Improving a designed minibinder against a bacterial epimerase/aldolase family protein, one mutation at a time

The target is a protein of the ribulose-5-phosphate 4-epimerase and related epimerases and aldolases family, from Pseudomonadota. The sequence used here may be one domain of it.

Target sequence: MTENQLREQVCELAKSMFDRGLTGGSSGNISARTEDGGLLVSPTGSCFGALDPANLSRFDVAGQQIDGHKPTKEMNLHQAFYDTRSTAGAVVQL

The binder is a minibinder of 92 residues, and its starting sequence was the first parent.

Starting binder: GGHMNIVLDIPPDNAEIAVRAKSKKAAEKVKKELSKKLDNPIRVAEDEKLKHPEVVIEASNEEDKMLRALTKVYNLVKKLRKKYPEDFPPNQ

The two are predicted to dock like this:
Amino acid sequence: MTENQLREQVCELAKSMFDRGLTGGSSGNISARTEDGGLLVSPTGSCFGALDPANLSRFDVAGQQIDGHKPTKEMNLHQAFYDTRSTAGAVVQL
Amino acid sequence: GGHMNIVLDIPPDNAEIAVRAKSKKAAEKVKKELSKKLDNPIRVAEDEKLKHPEVVIEASNEEDKMLRALTKVYNLVKKLRKKYPEDFPPNQ
Repeated sequence: MTENQLREQVCELAKSMFDRGLTGGSSGNISARTEDGGLLVSPTGSCFGALDPANLSRFDVAGQQIDGHKPTKEMNLHQAFYDTRSTAGAVVQL
Repeated sequence: GGHMNIVLDIPPDNAEIAVRAKSKKAAEKVKKELSKKLDNPIRVAEDEKLKHPEVVIEASNEEDKMLRALTKVYNLVKKLRKKYPEDFPPNQ
């Protein structure tokens, strides 16, 4: 799976959650692990119904942001989940 | 956002829906209440790196099945938060 395909899948999953009423306004945040061990993270203030694949916050394996908008304020929570769940590929907070 | 967290493994063999609770005692009560309505495996989990204990519901990672399970858990937790607000972390 290419990174662009993963960006699209993250946004499509978020849209599905929004359409089901699981998020509203700017509530909710999502992240996914990239193949190289980095992360894609939903931007601060973003809406699950309107995520833009190009705007996702991209972090490298060293934890440095290398692309995208400012990440969700909940970034530390996402990192804690990945630190405690070695097999986690994605984390969603509602 | 501190109502409910979901952990997805991509490409994983399963999905976990984690519900944050105020304490271990609260988590055990929430697990008991959810078990009345759900057939999914449910466990209480704690980790020093996590601020709150979690009630973890195992689900399929097939998207449609996962989202249906998530919606059911969401609605049950919404009712439990109204009935037992003391068992859940305050909203952030």

All structures here are computed models, and each verdict on binding is also a computation, drawn from how a structure prediction model rated the interface; nothing was measured.

The target site has three parts. One helix offers Leu13, Ser16, Met17 and Arg20, with Leu22 in the loop just after it. A second helix offers Leu77, Ala80, Phe81, Asp83 and Thr84, followed by Arg85. The third part is a strand, Gly89 to Leu94, led into by Thr87 and Ala88. In the starting model, the binder's first strand (Asn5 to Ile10) ran beside the target strand and bonded to it through the backbone. Binder helix 2 (Glu63 to Tyr74) covered the first target helix, and the binder loop holding Asp47, Lys49 and Leu50 sat against the second. Each trial below made one mutation in the parent, meaning the best design so far.

Trial 1. The mutation was Leu50 to Asn, in the binder loop over the second target helix. Leu50 packed on the target's Ala80, Phe81 and Thr84. The change left the predicted affinity about level, so the parent stayed as it was. Asn50 held no steady contact with the target, and two other binder contacts also went: Met4 with Leu94 and Asp47 with Thr84. The contacts do not explain why these losses cost so little.

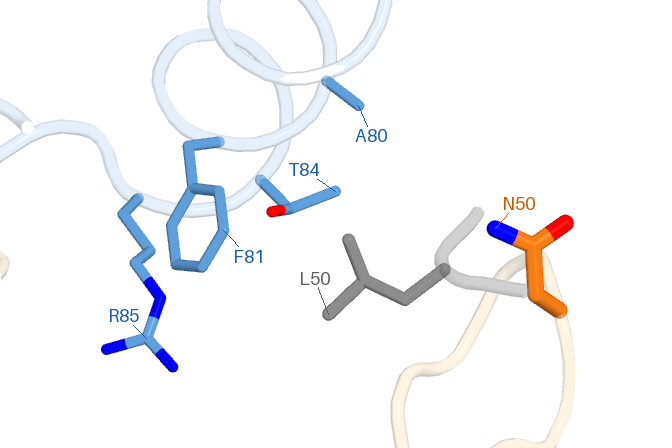
Leu50 to Asn in close-up, with the old side chain gray, the new one orange, and the target's Ala80, Phe81, Thr84 and Arg85 blue. Only one of the repeated predictions is pictured each time, with dashes for its possible hydrogen bonds; the text goes by what most predictions agree on, which may be fewer bonds.

Trial 2. Ile6 to Tyr changed the first binder strand, where Ile6 made a backbone hydrogen bond with the target's Val92 and packed on the same residue. By the score the mutant was inferior, and the starting design remained the parent. Tyr6 kept both contacts with Val92, but the binder's Ile10 lost its packing on Ala90, and binder Arg43 came close to target Arg85, placing two positive charges near each other. The larger side chain may have been harder to fit beside the target strand.

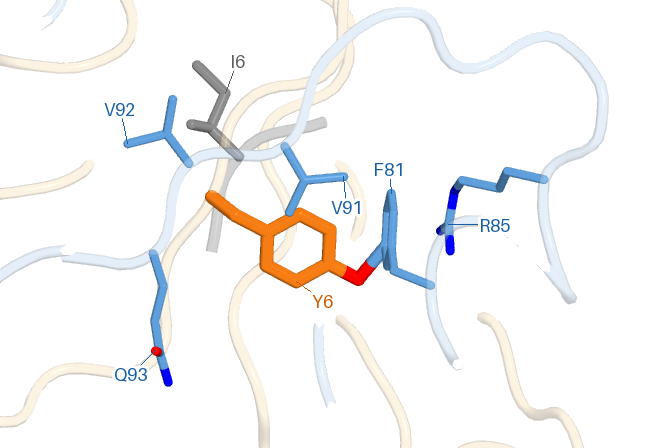
Ile6 to Tyr, shown with the target's Phe81, Arg85, Val91, Val92 and Gln93.

Trial 3. Glu63 to Trp fell on binder helix 2, where Glu63 packed on the target's Leu13 and hydrogen-bonded to Ser16. The modelled interaction was neither clearly stronger nor clearly weaker, and the parent was kept. Trp63 spread over Gln9, Glu12 and Leu13 but gave up the bond to Ser16. Elsewhere, Ile10 gained a backbone hydrogen bond with Thr87 and lost its packing on Ala90, Met4 left Leu94, and Arg43 moved near Arg85. The broader packing of a large aromatic ring may have roughly paid for the lost polar contact.

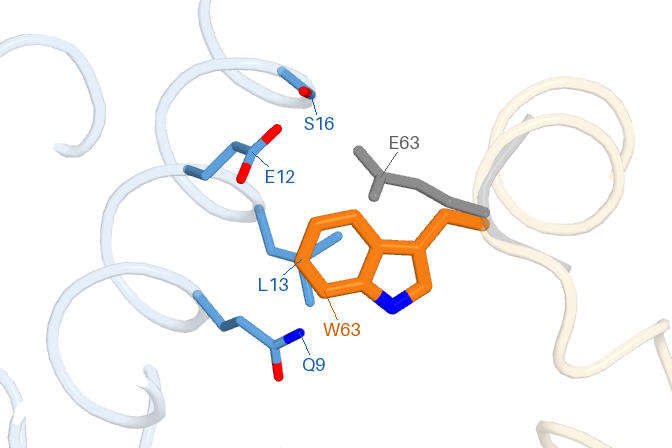
Glu63 to Trp, shown with the target's Gln9, Glu12, Leu13 and Ser16.

Trial 4. Leu70 to Trp was also on helix 2. Leu70 packed on three hydrophobic target residues, Met17, Leu22 and Leu94. The mutation was predicted to destabilize the complex, so Leu70 stayed in the parent. Trp70 still reached Leu22 and Leu94 but no longer Met17, while the binder's Met4 lost Leu94 and its Tyr74 lost Leu22. A likely reason is size: the bulkier ring may have disturbed a spot that leucine filled well.

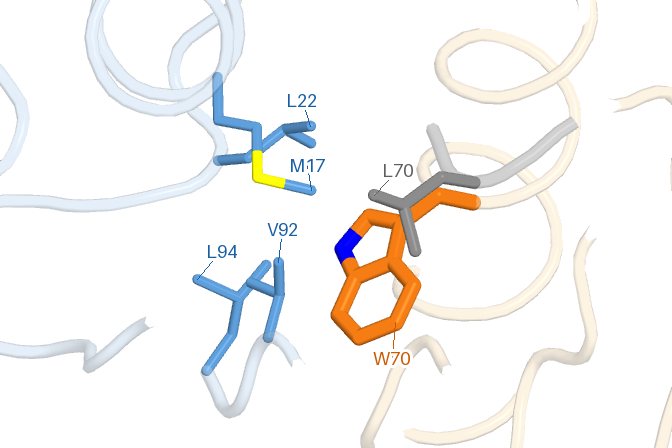
Leu70 to Trp, shown with the target's Met17, Leu22, Val92 and Leu94.

Trial 5. Leu8 to Phe returned to the first strand. Leu8 made backbone hydrogen bonds with the target's Gly89 and Ala90 and packed on Ala90. Predicted affinity fell, and the parent was unchanged. Phe8 kept those contacts and added Leu13, yet Ile10 lost its packing on Ala90, Leu67 lost Leu13, and Arg43 came close to Arg85. The new ring may have gained its contact by crowding its neighbours.

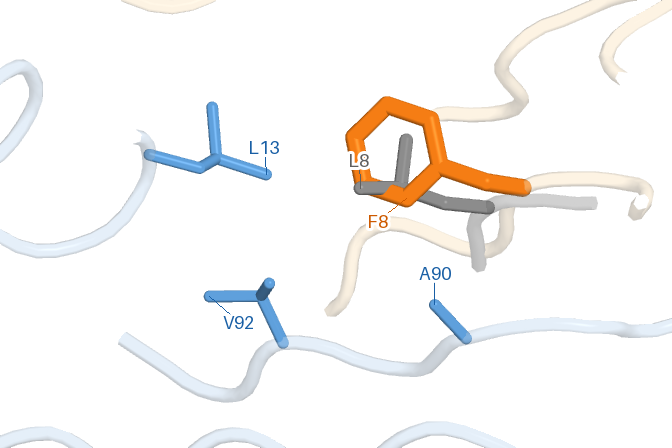
Leu8 to Phe, shown with the target's Leu13, Ala90 and Val92.

Trial 6. His3 to Asn was in the loop ahead of the first strand, where His3 made only a slight contact with the target's Leu94. The two designs were equal as predicted binders, give or take, so His3 stayed. Asn3 made the same slight contact and nothing else shifted. With so little touching the target at this position, there was probably little to win or lose.

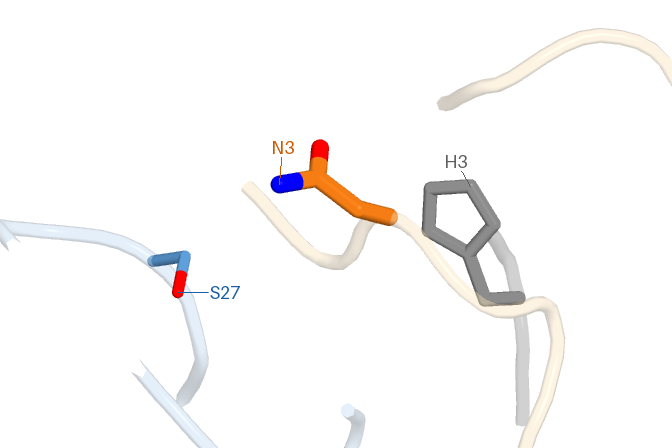
His3 to Asn, with the old binder laid onto the new pose and the target's Ser27 drawn.

Trial 7. Leu8 to Trp tested another side chain at the position from trial 5, again replacing a leucine that packed on the target's Ala90 and bonded through its backbone to Gly89 and Ala90. This was a poorer predicted binder than the parent, which was retained. Trp8 kept the old contacts and reached Leu13, as Phe8 had. Met4 lost Leu94, and Arg43 again sat near Arg85. Excess bulk is a plausible reason here too.

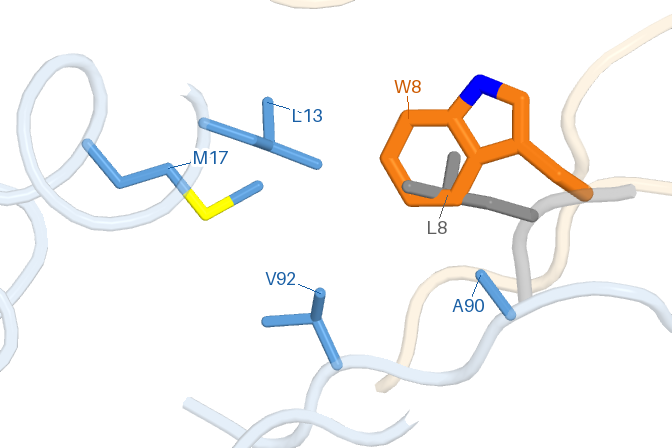
Leu8 to Trp, shown with the target's Leu13, Met17, Ala90 and Val92.

Trial 8. Glu16 to Val was on the second binder strand, where Glu16 formed a salt bridge with the target's Arg85. The modelled interaction got weaker, and the parent kept its glutamate. Val16 hardly met Arg85. The binder's Asp64 also lost its salt bridge with Arg20, Met4 lost Leu94, and Ile10 exchanged its packing on Ala90 for a backbone hydrogen bond with Thr87. Valine has no charge to pair with arginine, which probably accounts for part of the drop.

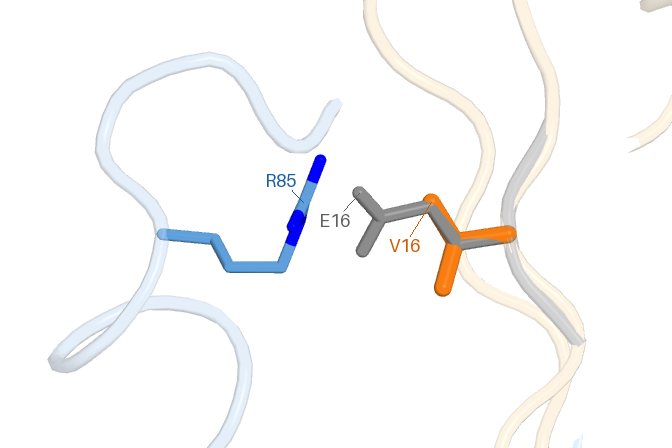
Glu16 to Val, shown with the target's Arg85.

Trial 9. Asp9 to Phe was on the first strand. Asp9 packed on the target's Thr87 and Ala88, and its side chain hydrogen-bonded to Thr87 and to the backbone of Ala88. The mutation was predicted to stabilize the complex, and the design carrying Phe9 became the new parent. Phe9 left Thr87 and Ala88 and packed on Phe81, Arg85 and Val91. Nearby, Lys49 moved from Thr84 to Asp83, and Arg43 came close to Arg85. The gain probably reflects a hydrophobic, aromatic side chain meeting Phe81 and Val91, which seems to have outweighed the lost hydrogen bonds.

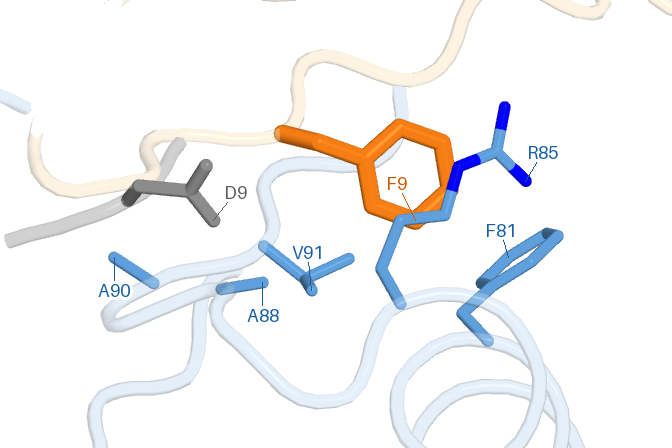
Asp9 to Phe, with the old binder laid onto the new pose and the target's Phe81, Arg85, Ala88, Ala90 and Val91 drawn.

Trial 10. Pro12 to Leu was made in the Phe9 parent, in the loop after the first strand, where Pro12 packed on the target's Thr87. The predicted affinity dropped by a large margin, and proline was kept. Leu12 only grazed Thr87, and no other contact changed. So small a loss hardly explains so large a fall. Proline stiffens a backbone, so the loop may have been held less well without it, though the contacts cannot show this.

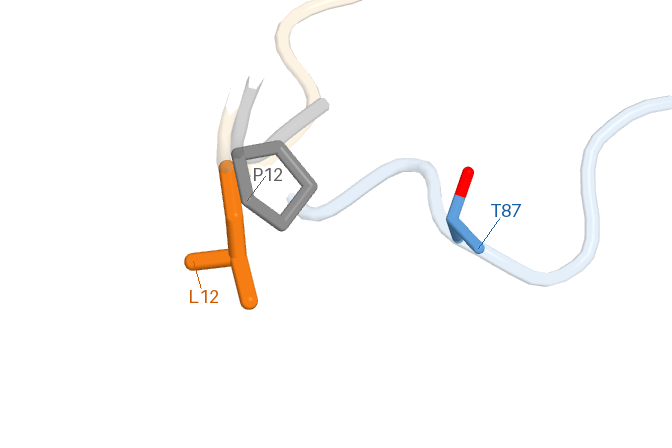
Pro12 to Leu, shown with the target's Thr87.

Trial 11. Ile6 to Phe revisited the position from trial 2 in a changed setting. In the Phe9 parent, Ile6 bonded through its backbone to the target's Leu94 and packed on it, where the starting design had paired it with Val92. The mutant was inferior by the score, so Ile6 remained. Phe6 packed on Phe81 instead and lost the backbone bond to Leu94. Lys49 gained Ala80 and a salt bridge with Asp83, while Leu50 exchanged Thr84 for Leu77. The larger ring seems to have fitted poorly beside the strand, and those gains did not make up for it.

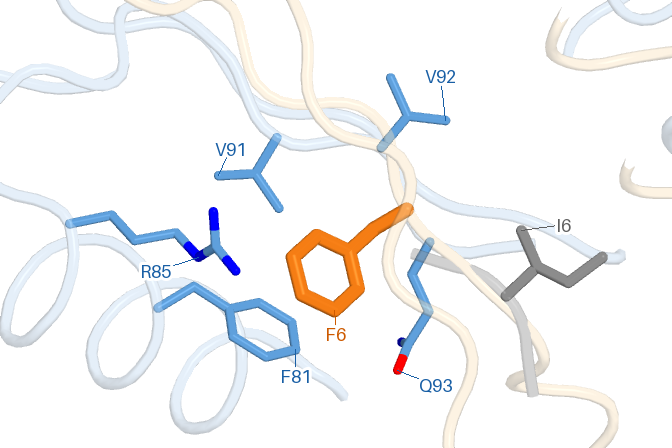
Ile6 to Phe, with the old binder laid onto the new pose and the target's Phe81, Arg85, Val91, Val92 and Gln93 drawn.

Trial 12. Arg68 to Glu reversed a charge on helix 2, where Arg68 lay at the margin of the target's Arg20 with little real contact. The computed result was a near tie, and the Phe9 design continued as parent. Glu68 touched Arg20 just as lightly. Leu70 gained packing on Met17, but Asp64 lost its salt bridge with Arg20. The better-matched charge at position 68 may have been offset by that loss.

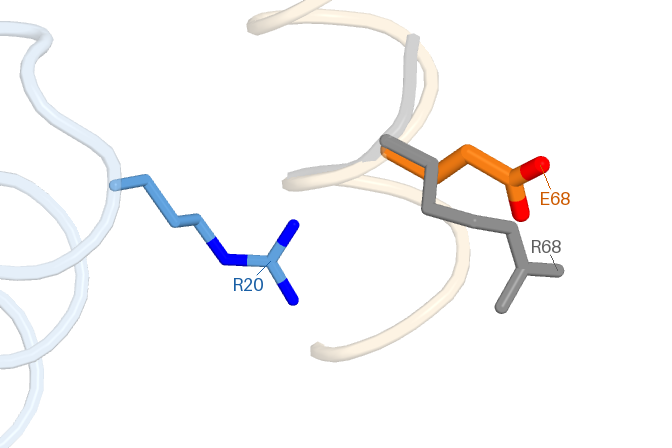
Arg68 to Glu, shown with the target's Arg20.

Trial 13. Asp47 to Tyr was in the loop over the second target helix, where Asp47 packed on the target's Thr84. The mutant was a better predicted binder, and the parent now carried both Phe9 and Tyr47. Tyr47 kept Thr84 and added Arg85, and the binder's Lys49 gained a salt bridge with Asp83. The larger aromatic side chain probably helped by covering more of the target, though the salt bridge that came with it may share in the gain.

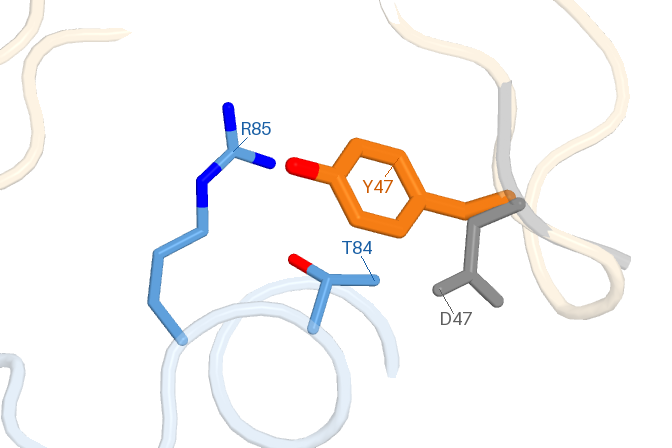
Asp47 to Tyr, shown with the target's Thr84 and Arg85.

Trial 14. Leu8 to Tyr was a third change at position 8. In this parent, Leu8 bonded through its backbone to the target's Val92 and packed on it. The mutation was predicted to destabilize the complex severely, and leucine was kept. Tyr8 held both contacts with Val92 and added Met17, which Leu70 also reached. The contacts alone would not suggest so steep a fall; the extra bulk is a possible cause, as with Phe and Trp.

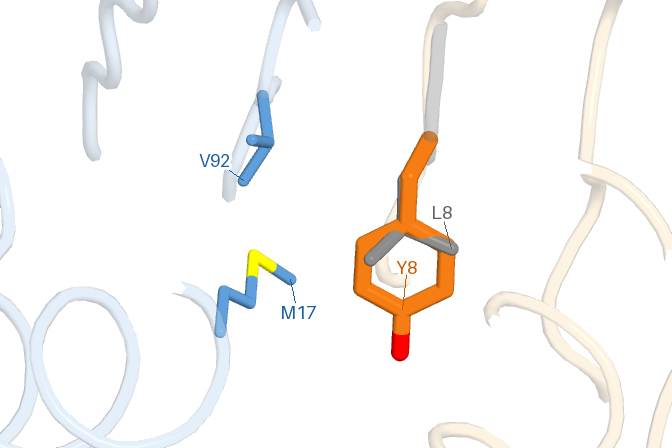
Leu8 to Tyr, shown with the target's Met17 and Val92.

Trial 15. Asn5 to Gly was at the start of the first strand, where Asn5 made a backbone hydrogen bond with the target's Leu94. The predicted affinity barely moved, and Asn5 stayed in the parent. Gly5 kept the bond, and Leu70 gained packing on Met17. Since the bond came from the backbone, removing the side chain probably took little from the interface.

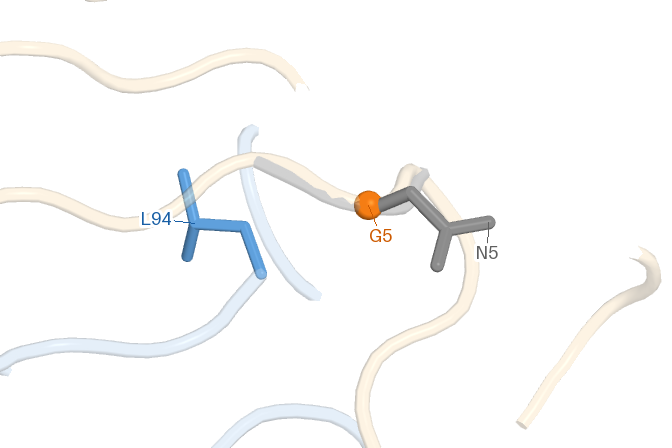
Asn5 to Gly, shown with the target's Leu94.

Trial 16. Lys49 to Ile was in the same loop as Tyr47. Lys49 packed on the target's Asp83 and formed a salt bridge with it. The modelled interaction weakened, so the lysine was retained. Ile49 packed on Ala80, Phe81 and Thr84, while Leu50 lost Phe81 and Thr84 and picked up Leu77. Tyr47 gained a hydrogen bond to Arg85. Isoleucine cannot pair with the charge on Asp83, and its new packing partly replaced what Leu50 already supplied.

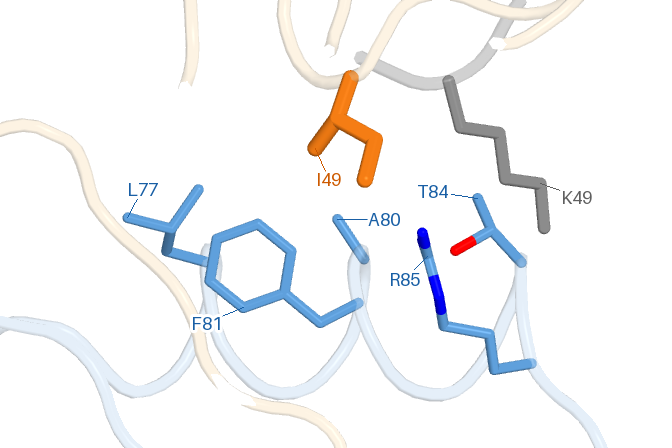
Lys49 to Ile, with the old binder laid onto the new pose and the target's Leu77, Ala80, Phe81, Thr84 and Arg85 drawn.

Trial 17. Ala18 to Arg was on the second binder strand, where Ala18 only brushed the target's Arg85. The mutant was a poorer predicted binder, and the parent stood. Arg18 placed a positive charge close to Arg85, while the binder's Arg43 was no longer near it. Repulsion between like charges is the simplest likely reason.

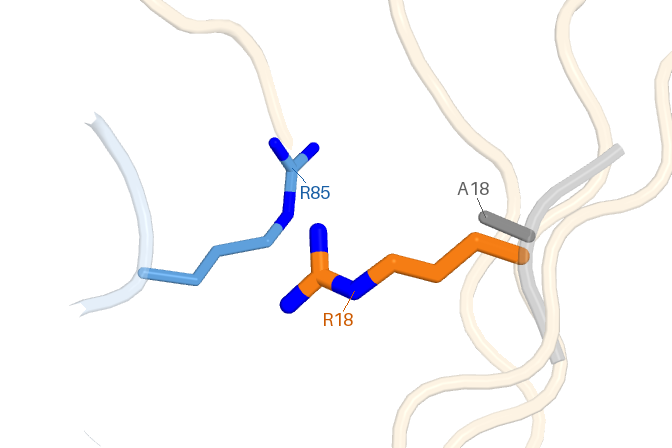
Ala18 to Arg, shown with the target's Arg85.

The best design overall was therefore the parent from trial 13, which differs from the start by Asp9 to Phe and Asp47 to Tyr. It is predicted to bind far better than the starting design.

Final binder: GGHMNIVLFIPPDNAEIAVRAKSKKAAEKVKKELSKKLDNPIRVAEYEKLKHPEVVIEASNEEDKMLRALTKVYNLVKKLRKKYPEDFPPNQ

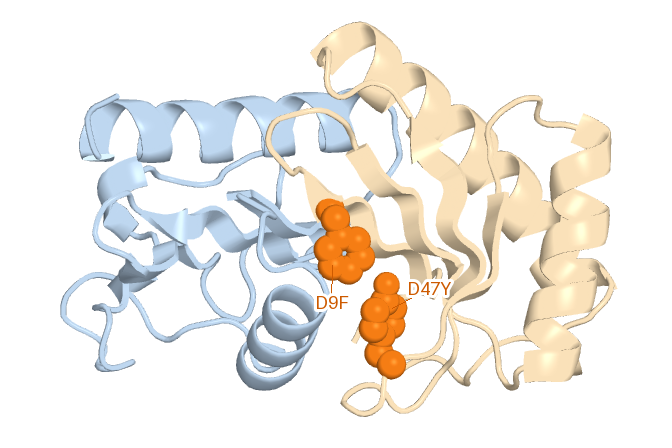
The whole final complex, with the target pale blue, the binder pale orange, and the side chains that differ from the start shown as orange spheres.

What this target wants from a binder, as far as the predictions go, is first a strand laid along its own strand from Gly89 to Leu94. They favor Ile6 and Leu8 there, aliphatic side chains of moderate size: every aromatic tried at either position scored worse, even when it added contacts. Position 9 is different. It faces Phe81, Arg85 and Val91 in the final model, and a large hydrophobic ring was favored over aspartate.

Around the second target helix, the predictions favor an aromatic at position 47, over Thr84 and Arg85, and a positive charge at position 49, close to Asp83. Arg85 calls for a negative partner such as Glu16, and a further positive charge beside it, as at position 18, is best avoided. On binder helix 2, Leu70 suits the hydrophobic patch of Leu22 and Leu94 better than tryptophan did. Pro12 should be left alone, although its contacts do not fully say why.

Other positions looked tolerant: 3, 5, 50, 63 and 68 each took the one mutation tried there with little predicted change. That makes them reasonable places to adjust other properties, but one substitution apiece, and for position 50 a result the contacts do not explain, is thin evidence that anything would be accepted.